# A minibinder for a Roadblock/LAMTOR2 domain

The surface covered on this Roadblock/LAMTOR2 domain-containing protein from Plasmodiophoridae consists of a helix, the exposed edge of a β-strand and the loop between them. An 88-residue minibinder lays its first helix against the target's helix and pairs its second strand with that edge.

Target: MWCCRRPAGLSAQVSRQIQAKLREIETVFPRTVVSCIVTQTGELIAQQVKPDQERVDDLVLPIAQLKRAAEQFGSTLNQSSCPVVHLRGNRVMFSCYELGDHLLAFYTDMSGVDLMTYDTADADSRMGFIIADLRLLFQNLSI

Starting binder: MASISIIVNGSEEEVLRVLIEVLFQIGRESKEPNDGEWKLDIHMIQLSDDPDDETVRLSINIEPKNEEAVEKVLRKLKRKLEEKLGVS

Co-folded model of the target and the binder:
Amino acid sequence: MWCCRRPAGLSAQVSRQIQAKLREIETVFPRTVVSCIVTQTGELIAQQVKPDQERVDDLVLPIAQLKRAAEQFGSTLNQSSCPVVHLRGNRVMFSCYELGDHLLAFYTDMSGVDLMTYDTADADSRMGFIIADLRLLFQNLSI
Amino acid sequence: MASISIIVNGSEEEVLRVLIEVLFQIGRESKEPNDGEWKLDIHMIQLSDDPDDETVRLSINIEPKNEEAVEKVLRKLKRKLEEKLGVS
Repeated sequence: MWCCRRPAGLSAQVSRQIQAKLREIETVFPRTVVSCIVTQTGELIAQQVKPDQERVDDLVLPIAQLKRAAEQFGSTLNQSSCPVVHLRGNRVMFSCYELGDHLLAFYTDMSGVDLMTYDTADADSRMGFIIADLRLLFQNLSI
Repeated sequence: MASISIIVNGSEEEVLRVLIEVLFQIGRESKEPNDGEWKLDIHMIQLSDDPDDETVRLSINIEPKNEEAVEKVLRKLKRKLEEKLGVS
């Protein structure tokens, strides 16, 4: 069961739509434990945490910081954008996707998956649809 | 595809903090306009649980087009990480 946190200033309807899209991440990464949407300055817009697993909120913020660092670093590679960063550990993977002017960050339990060989290409493509839907929701909020 | 792999001292948290810092530092040194997309994929594995000898294998993989300039920047990244964290 997801533990949903409603951001200030959002209607209940919009908040439900955002939460439904965050839950769709599990169709791509089945054991997602924590997911959040943050601004570029690190302000929390939306969050989901599974209540039957230990929270690791403070680990999701560092992956968002890593994504921002990657965007700055990309100037030295003559690249205009870094749409996704993955940080693979031993049993977990942290991911951060660009979401318009915001960031979508989450942490996934990858136990049973060989992270040395796991290919994210299909997952990145499928996440593109979730990202597109979330962008439309945020266009209507002027944030 | 360009990649580096290093073994450095420190905990996973310390290595990540330093990596973020170094990426910002190197990025601020360039002012050229960018063109294109790239992906960053990092693998961090703690090699030793010994509190007196914490070490991490850090693999950094970048999916841009292969260019000599990318290889030079990755070698700079490797050297700065080794300087700040120490090699094992």

All structures and binding outcomes here are predictions, with no measured affinities behind them. Each mutant is compared with the template, the best design so far, and its mutations are kept only where stated. Mutated residues always belong to the binder, and the residues they contact to the target.

## Leu23 to Arg, Glu32 to Asp

Leu23 rests against the target's Ala69 and Phe73, while Glu32 grazes Ser75 and Asn78. With Arg23 and Asp32, the modelled complex seems far more loosely bound. Asp32 stays peripheral, but Arg23 loses Phe73. A charge probably suits this nonpolar patch poorly.

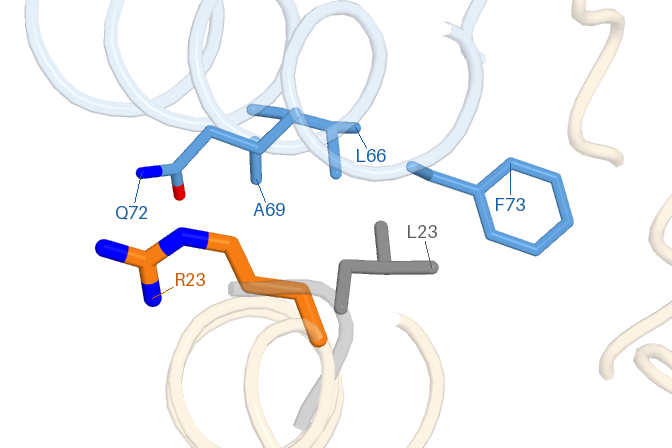
Leu23 to Arg beside Ala69 and Phe73, with the old side chain gray, the new one orange and the target's residues blue. In every panel, a dashed line is a polar contact in that particular model; the description keeps to bonds found in a majority of the models.

## Phe24 to Leu, Gly27 to Ser

Phe24 covers the target's Arg68, Ala69 and Gln72, and the Gly27 backbone hydrogen-bonds to Gln72 and Ser75. Taken together, the mutations are predicted to disfavor binding. Leu24 loses Arg68, and Ser27 touches Gln72 but makes neither hydrogen bond. Even a small side chain at 27 may hold the helices apart.

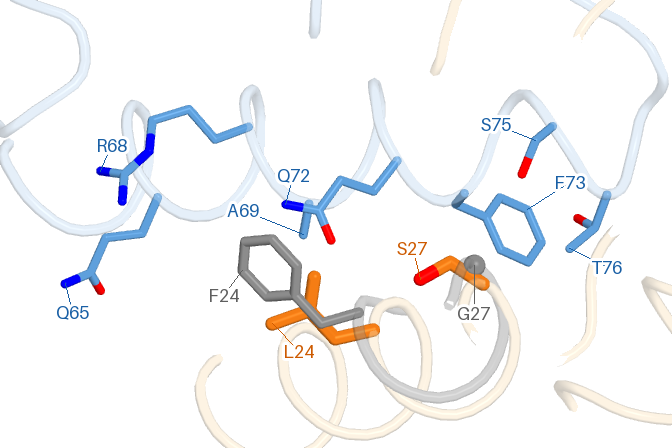
Phe24 to Leu and Gly27 to Ser near Arg68, Ala69, Gln72 and Ser75.

## Glu32 to Met, Leu77 to Gln

Glu32 lies at the rim, and the binder's Leu77 only brushes the target's Phe73. Judged against the template, this mutant's predicted hold is much looser. Met32 reaches Asn78 and Gln77 meets Phe73, so added contact does not ensure a gain. Polar glutamine may disturb the nonpolar packing around that ring.

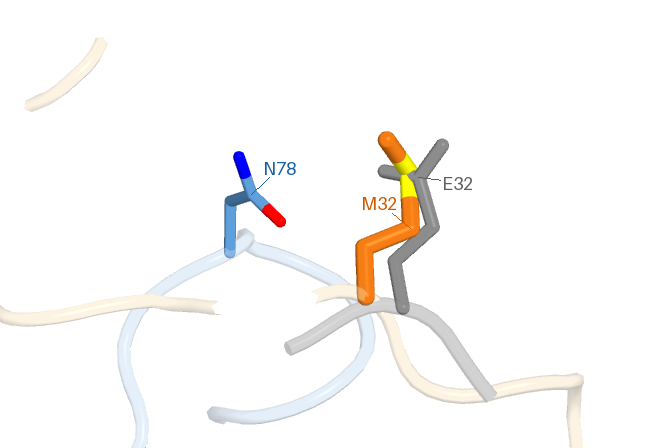
Glu32 to Met beside Asn78.

## Gly27 to Leu, Ile62 to Gln

Gly27 sits close to the target's Gln72 and Ser75, and the binder's Ile62 touches the target's Leu77. With Leu27 and Gln62, the complex is predicted to be far more loosely bound. No reliable arrangement of the chains emerges. Crowding at 27, polarity at 62, or both could be responsible.

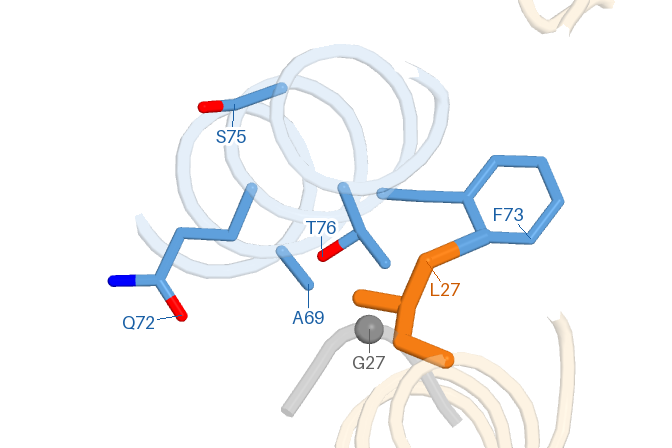
Gly27 to Leu near Gln72, Phe73 and Ser75.

## Gly36 to Asp, Asp41 to Thr

Gly36 hydrogen-bonds through its backbone to the target's Ser80 and Ser81, and Asp41 forms a salt bridge with Arg88. In combination, the mutations appear to disfavor binding in the model. Asp36 merely skims the loop, and neutral Thr41 touches Arg88 without pairing charges. Either loss could account for the decline.

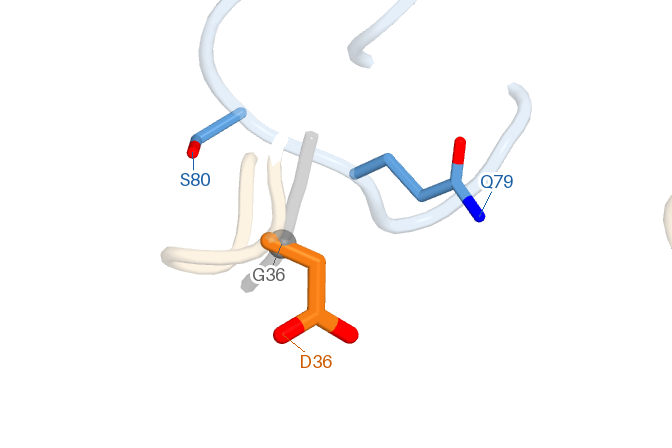
Gly36 to Asp beside Gln79 and Ser80.

## Lys39 to Ala, Asp41 to Lys

Lys39 touches the target's Val84 and pairs with Asp124, while Asp41 pairs with Arg88. Relative to the template, the mutant's computed hold is looser. Ala39 makes little contact, and Lys41 takes over Asp124, also reaching His86 and Thr120. The relocated salt bridge apparently cannot replace the original arrangement, which also engages Arg88.

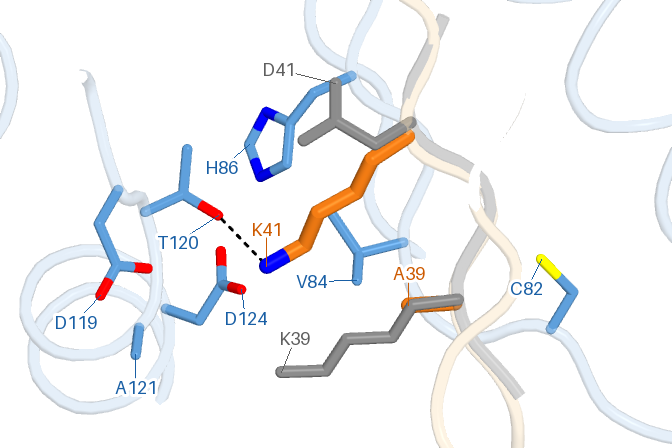
Lys39 to Ala and Asp41 to Lys near Val84, His86, Thr120 and Asp124.

## Asp35 to Pro, Trp38 to Tyr

Asp35 skims the target's loop, whereas Trp38 nestles among Ala70, Phe73, Gly74, Leu77, Gln79 and Cys82. With Pro35 and Tyr38, the modelled complex seems about as tightly bound. Pro35 remains marginal. Tyr38 loses Phe73 but hydrogen-bonds to the Ala70 backbone, plausibly an even trade.

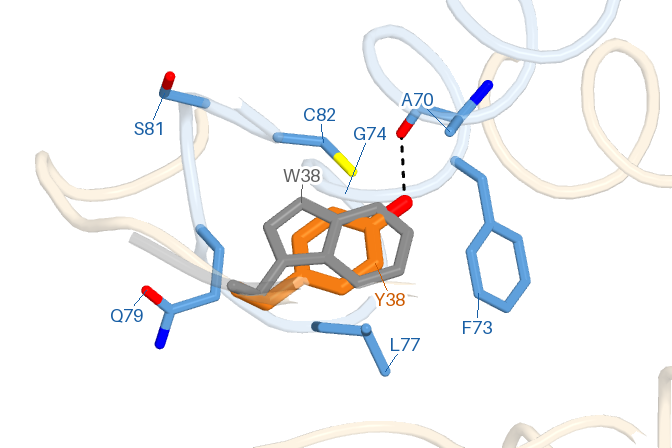
Trp38 to Tyr among Ala70, Phe73, Gly74, Leu77 and Cys82.

## Leu19 to Lys, Ile20 to Asp

Both original residues lean on the target's Leu66, and Ile20 also touches Gln65. Taken together, the mutations are predicted to disfavor binding strongly. The mutant cannot be placed on the target with confidence. Covering a leucine with charged groups probably strips them of water without offering a partner in return.

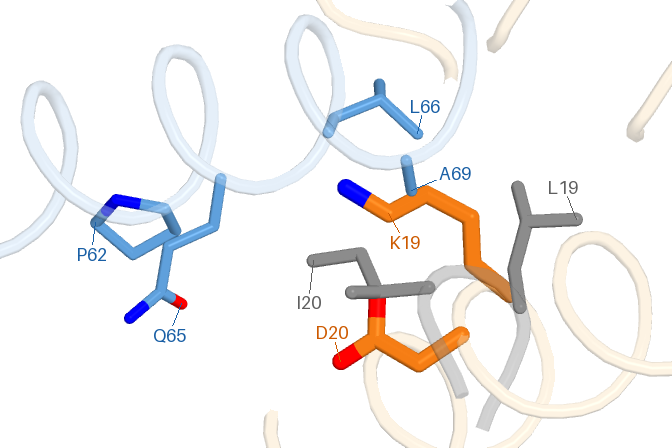
Leu19 to Lys and Ile20 to Asp near Gln65 and Leu66, with the mutant laid onto the template's pose.

## Glu37 to Gly, Val70 to Ala

Glu37 touches the target's Pro83 and makes a backbone hydrogen bond to Gln79, while the binder's Val70 meets the target's Leu77. Against the template, this mutant's predicted grip is looser. Gly37 keeps the hydrogen bond but loses Pro83, and Ala70 scarcely reaches Leu77. Thinner packing at either site is a likely cause.

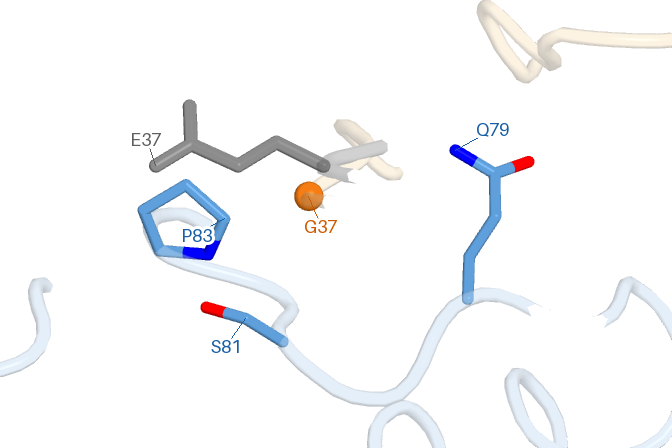
Glu37 to Gly beside Gln79, Ser81 and Pro83.

## Gly36 to Gln, His43 to Ser

Gly36 bonds to the target's Ser80 and Ser81. His43 contacts Arg88, Leu115 and Met116 and hydrogen-bonds to the Gly89 backbone. With Gln36 and Ser43, the computed complex seems more loosely bound. Gln36 retains only the Ser81 bond, and Ser43 only the Met116 contact. As with aspartate, a side chain at 36 may hinder the approach to Ser80.

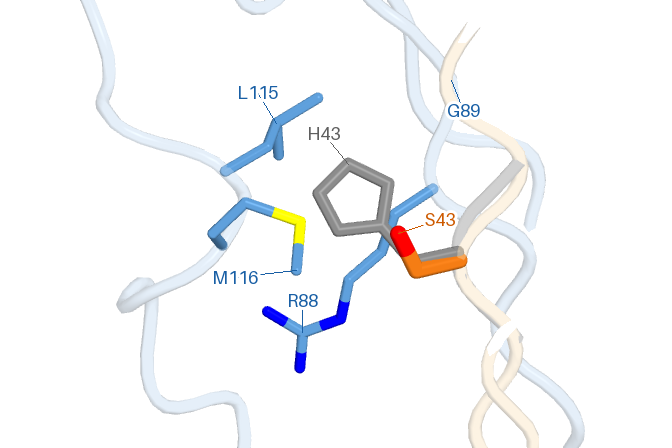
His43 to Ser near Arg88, Gly89, Leu115 and Met116.

## Glu37 to Leu, His43 to Phe

These positions face the target's Gln79 and Pro83, and the patch around Gly89, respectively. As a pair, the mutations are expected to disfavor binding. Leu37 exchanges its former contacts for Ser81. Phe43 keeps Arg88 and Met116 but loses Leu115 and the Gly89 bond, which its ring cannot make. The cost could lie at either position.

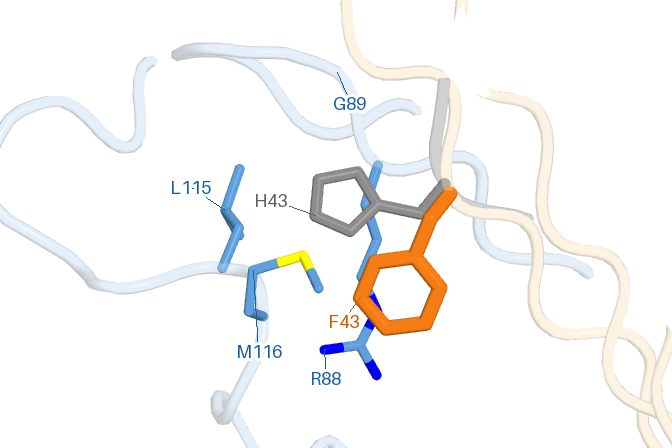
His43 to Phe near Arg88, Gly89, Leu115 and Met116.

## Trp38 to Tyr, Ile42 to Val

Trp38 fills the pocket beside the target's Ala70. Ile42 touches Leu66 and Leu87 and pairs its backbone with His86 and Arg88. Judged against the template, the mutant's predicted hold is firmer, and it becomes the new template.

Tyr38 again bonds to the Ala70 backbone. Val42 gives up Leu66 but preserves the strand pairing, and the binder's Leu40 gains a backbone bond to Val84. The smaller residues may let the strand seat better. Since Tyr38 brings no gain alongside Pro35, Val42 may matter, but neither mutation is tested alone.

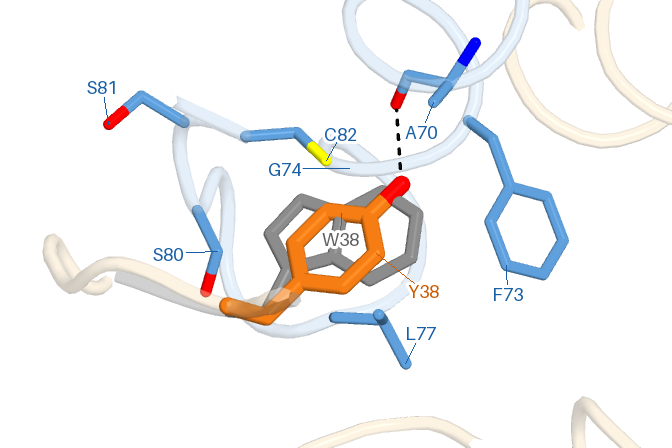
Trp38 to Tyr among Ala70, Gly74, Leu77, Ser81 and Cys82.

## His43 to Leu, Met44 to Leu

His43 bonds to the target's Gly89, while Met44 touches Leu87 and pairs its backbone with Arg88. With leucine at both positions, the modelled complex seems about as tightly bound. Leu44 reproduces methionine's contacts. Leu43 loses Gly89 and Leu115, much as phenylalanine does, suggesting that those contacts are dispensable.

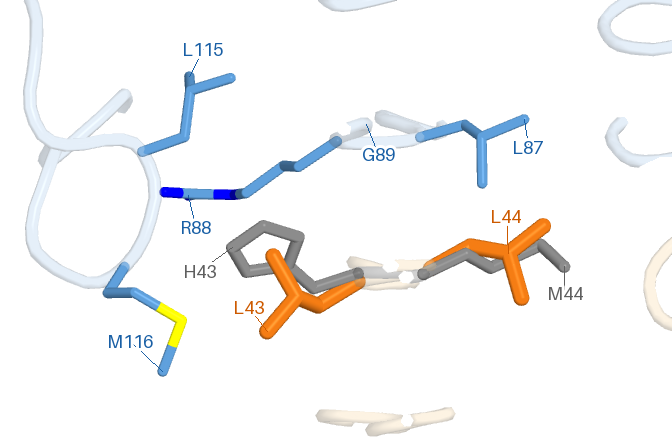
His43 to Leu and Met44 to Leu near Leu87, Arg88, Gly89 and Met116.

## Glu32 to Pro, Pro64 to Met

Glu32 grazes the target's Ser75 and Asn78, and the binder's Pro64 has no consistent partner. Taken together, the mutations are predicted to favor binding, and both join the template.

Met64 reaches the target's Leu77 and Gln79, extending the nonpolar cover. Pro32 makes little contact itself, but neighboring Pro33 now touches Asn78, and the Asn34 backbone bonds to it. Proline may stiffen this binder loop in a useful shape, though the two contributions cannot be separated.

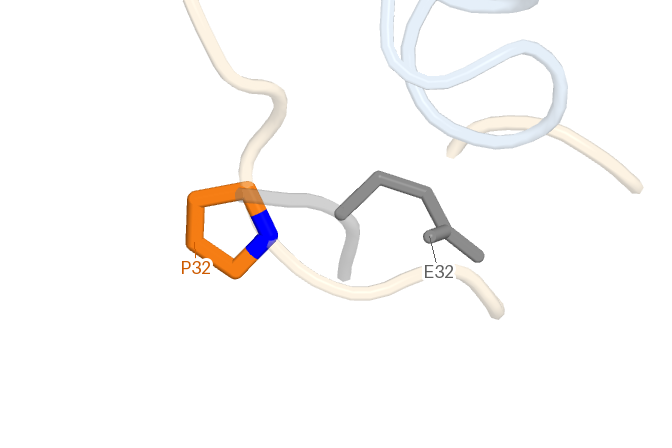
Glu32 to Pro, with the old binder laid onto the new pose and no target residue near enough to be drawn.

## Ile20 to Trp, Tyr38 to Val

Ile20 touches the target's Gln65 and Leu66, and Tyr38 occupies the pocket by Ala70. Compared with the template, this mutant's computed hold is much looser. Val38 keeps only Cys82 and the backbone bond to Ser81, probably leaving the pocket underfilled. Trp20 retains Leu66, but the binder's Leu16 and Leu19 lose it, perhaps displaced by the bulky ring.

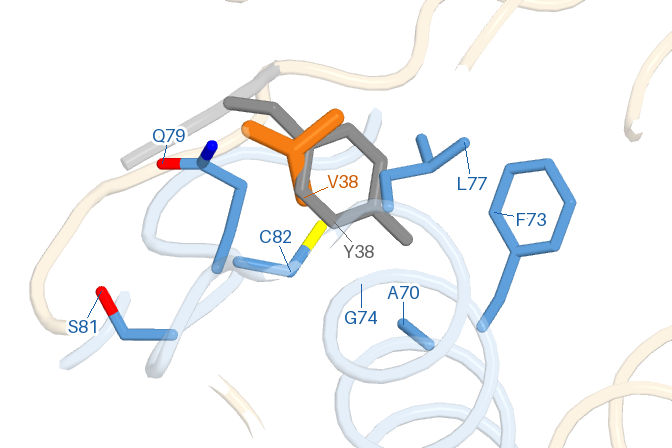
Tyr38 to Val near Ala70, Gly74, Leu77 and Cys82.

## Leu16 to Ala, Gly27 to Tyr

Leu16 contacts the target's Leu66 and Leu87, and the Gly27 backbone bonds to Gln72. With Ala16 and Tyr27, the complex is predicted to be far more loosely bound. Ala16 has no lasting contact, and Tyr27 touches Gln72 without the hydrogen bond. The binder's Arg28 and Ser30 also lose contacts, consistent with crowding between the helices.

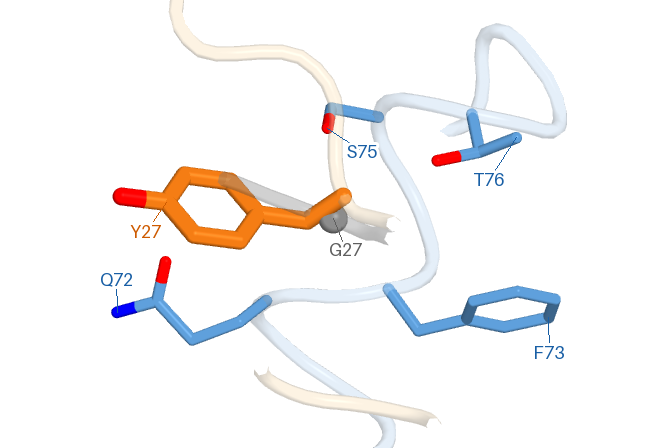
Gly27 to Tyr near Gln72, Phe73, Ser75 and Thr76.

## Leu16 to Phe, Glu37 to Ser

Leu16 covers the target's Leu66 and Leu87, while Glu37 meets Gln79 and Pro83. Together, the mutations appear roughly binding-neutral in the model. Phe16 keeps both leucines and adds Pro62, although the binder's Leu19 loses Leu66. Ser37 preserves both of glutamate's contacts, so charge there seems unnecessary.

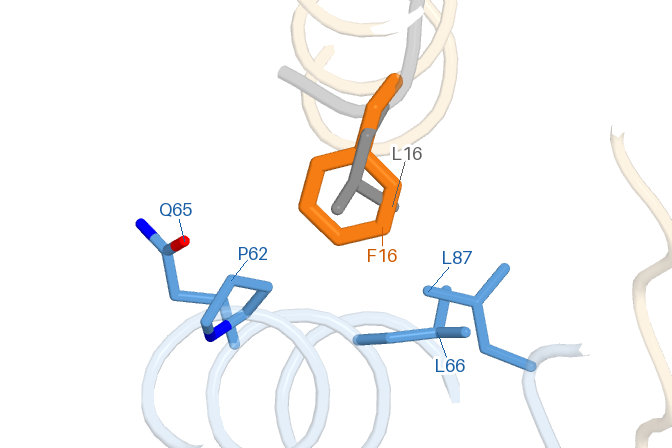
Leu16 to Phe near Pro62, Leu66 and Leu87.

## Phe24 to Ile, Lys39 to Ser

Phe24 spans the target's Arg68, Ala69 and Gln72, and Lys39 engages Val84 and Asp124. Judged against the template, the mutant's predicted hold is neither firmer nor looser. Ile24 keeps only Ala69, and Ser39 forfeits the salt bridge. This tolerance suggests that the earlier declines involving these positions owe more to the accompanying mutations at 27 and 41.

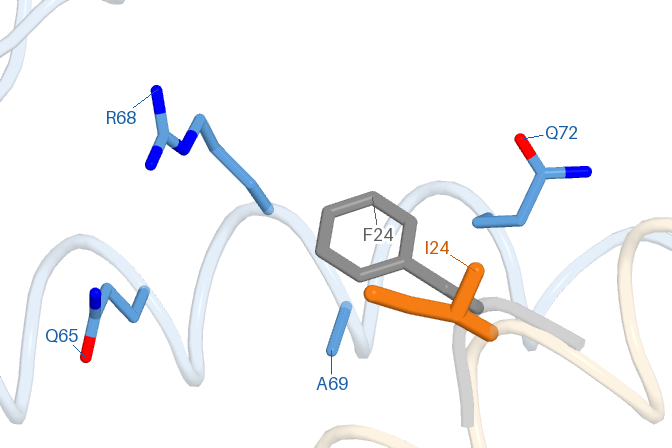
Phe24 to Ile near Arg68, Ala69 and Gln72.

## What the target asks of a binder

The best design carries Glu32 to Pro, Trp38 to Tyr, Ile42 to Val and Pro64 to Met. It has a confidently modelled interface and is predicted to bind far better than the starting binder.

Final binder: MASISIIVNGSEEEVLRVLIEVLFQIGRESKPPNDGEYKLDVHMIQLSDDPDDETVRLSINIEMKNEEAVEKVLRKLKRKLEEKLGVS

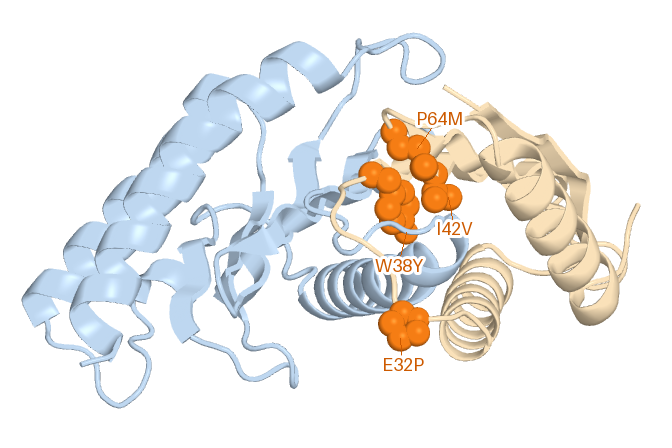
The final complex, with the target pale blue, the binder pale orange and side chains that differ from the start as orange spheres.

Because the mutations come in pairs, preferences at single positions are inferences. Along the binder's first helix, the predictions favor nonpolar residues at 16, 19, 20 and 23, covering the target's Leu66, Ala69 and Phe73. They favor glycine at 27 and 36, where the backbone approaches the target closely, and an aromatic residue in the pocket at 38.

Binder residues 40 to 44 supply the strand pairing, with aspartate preferred at 41 opposite the target's Arg88 and valine suiting 42. Nonpolar residues at 62, 64 and 70 surround the target's Leu77, and proline suits the loop at 32. Positions 24, 37, 39, 43 and 44 accept some substitution.

The models argue against charged or polar groups on the nonpolar patches, added bulk at 20, side chains at 27 or 36, loss of the acid at 41, and a small residue at 38.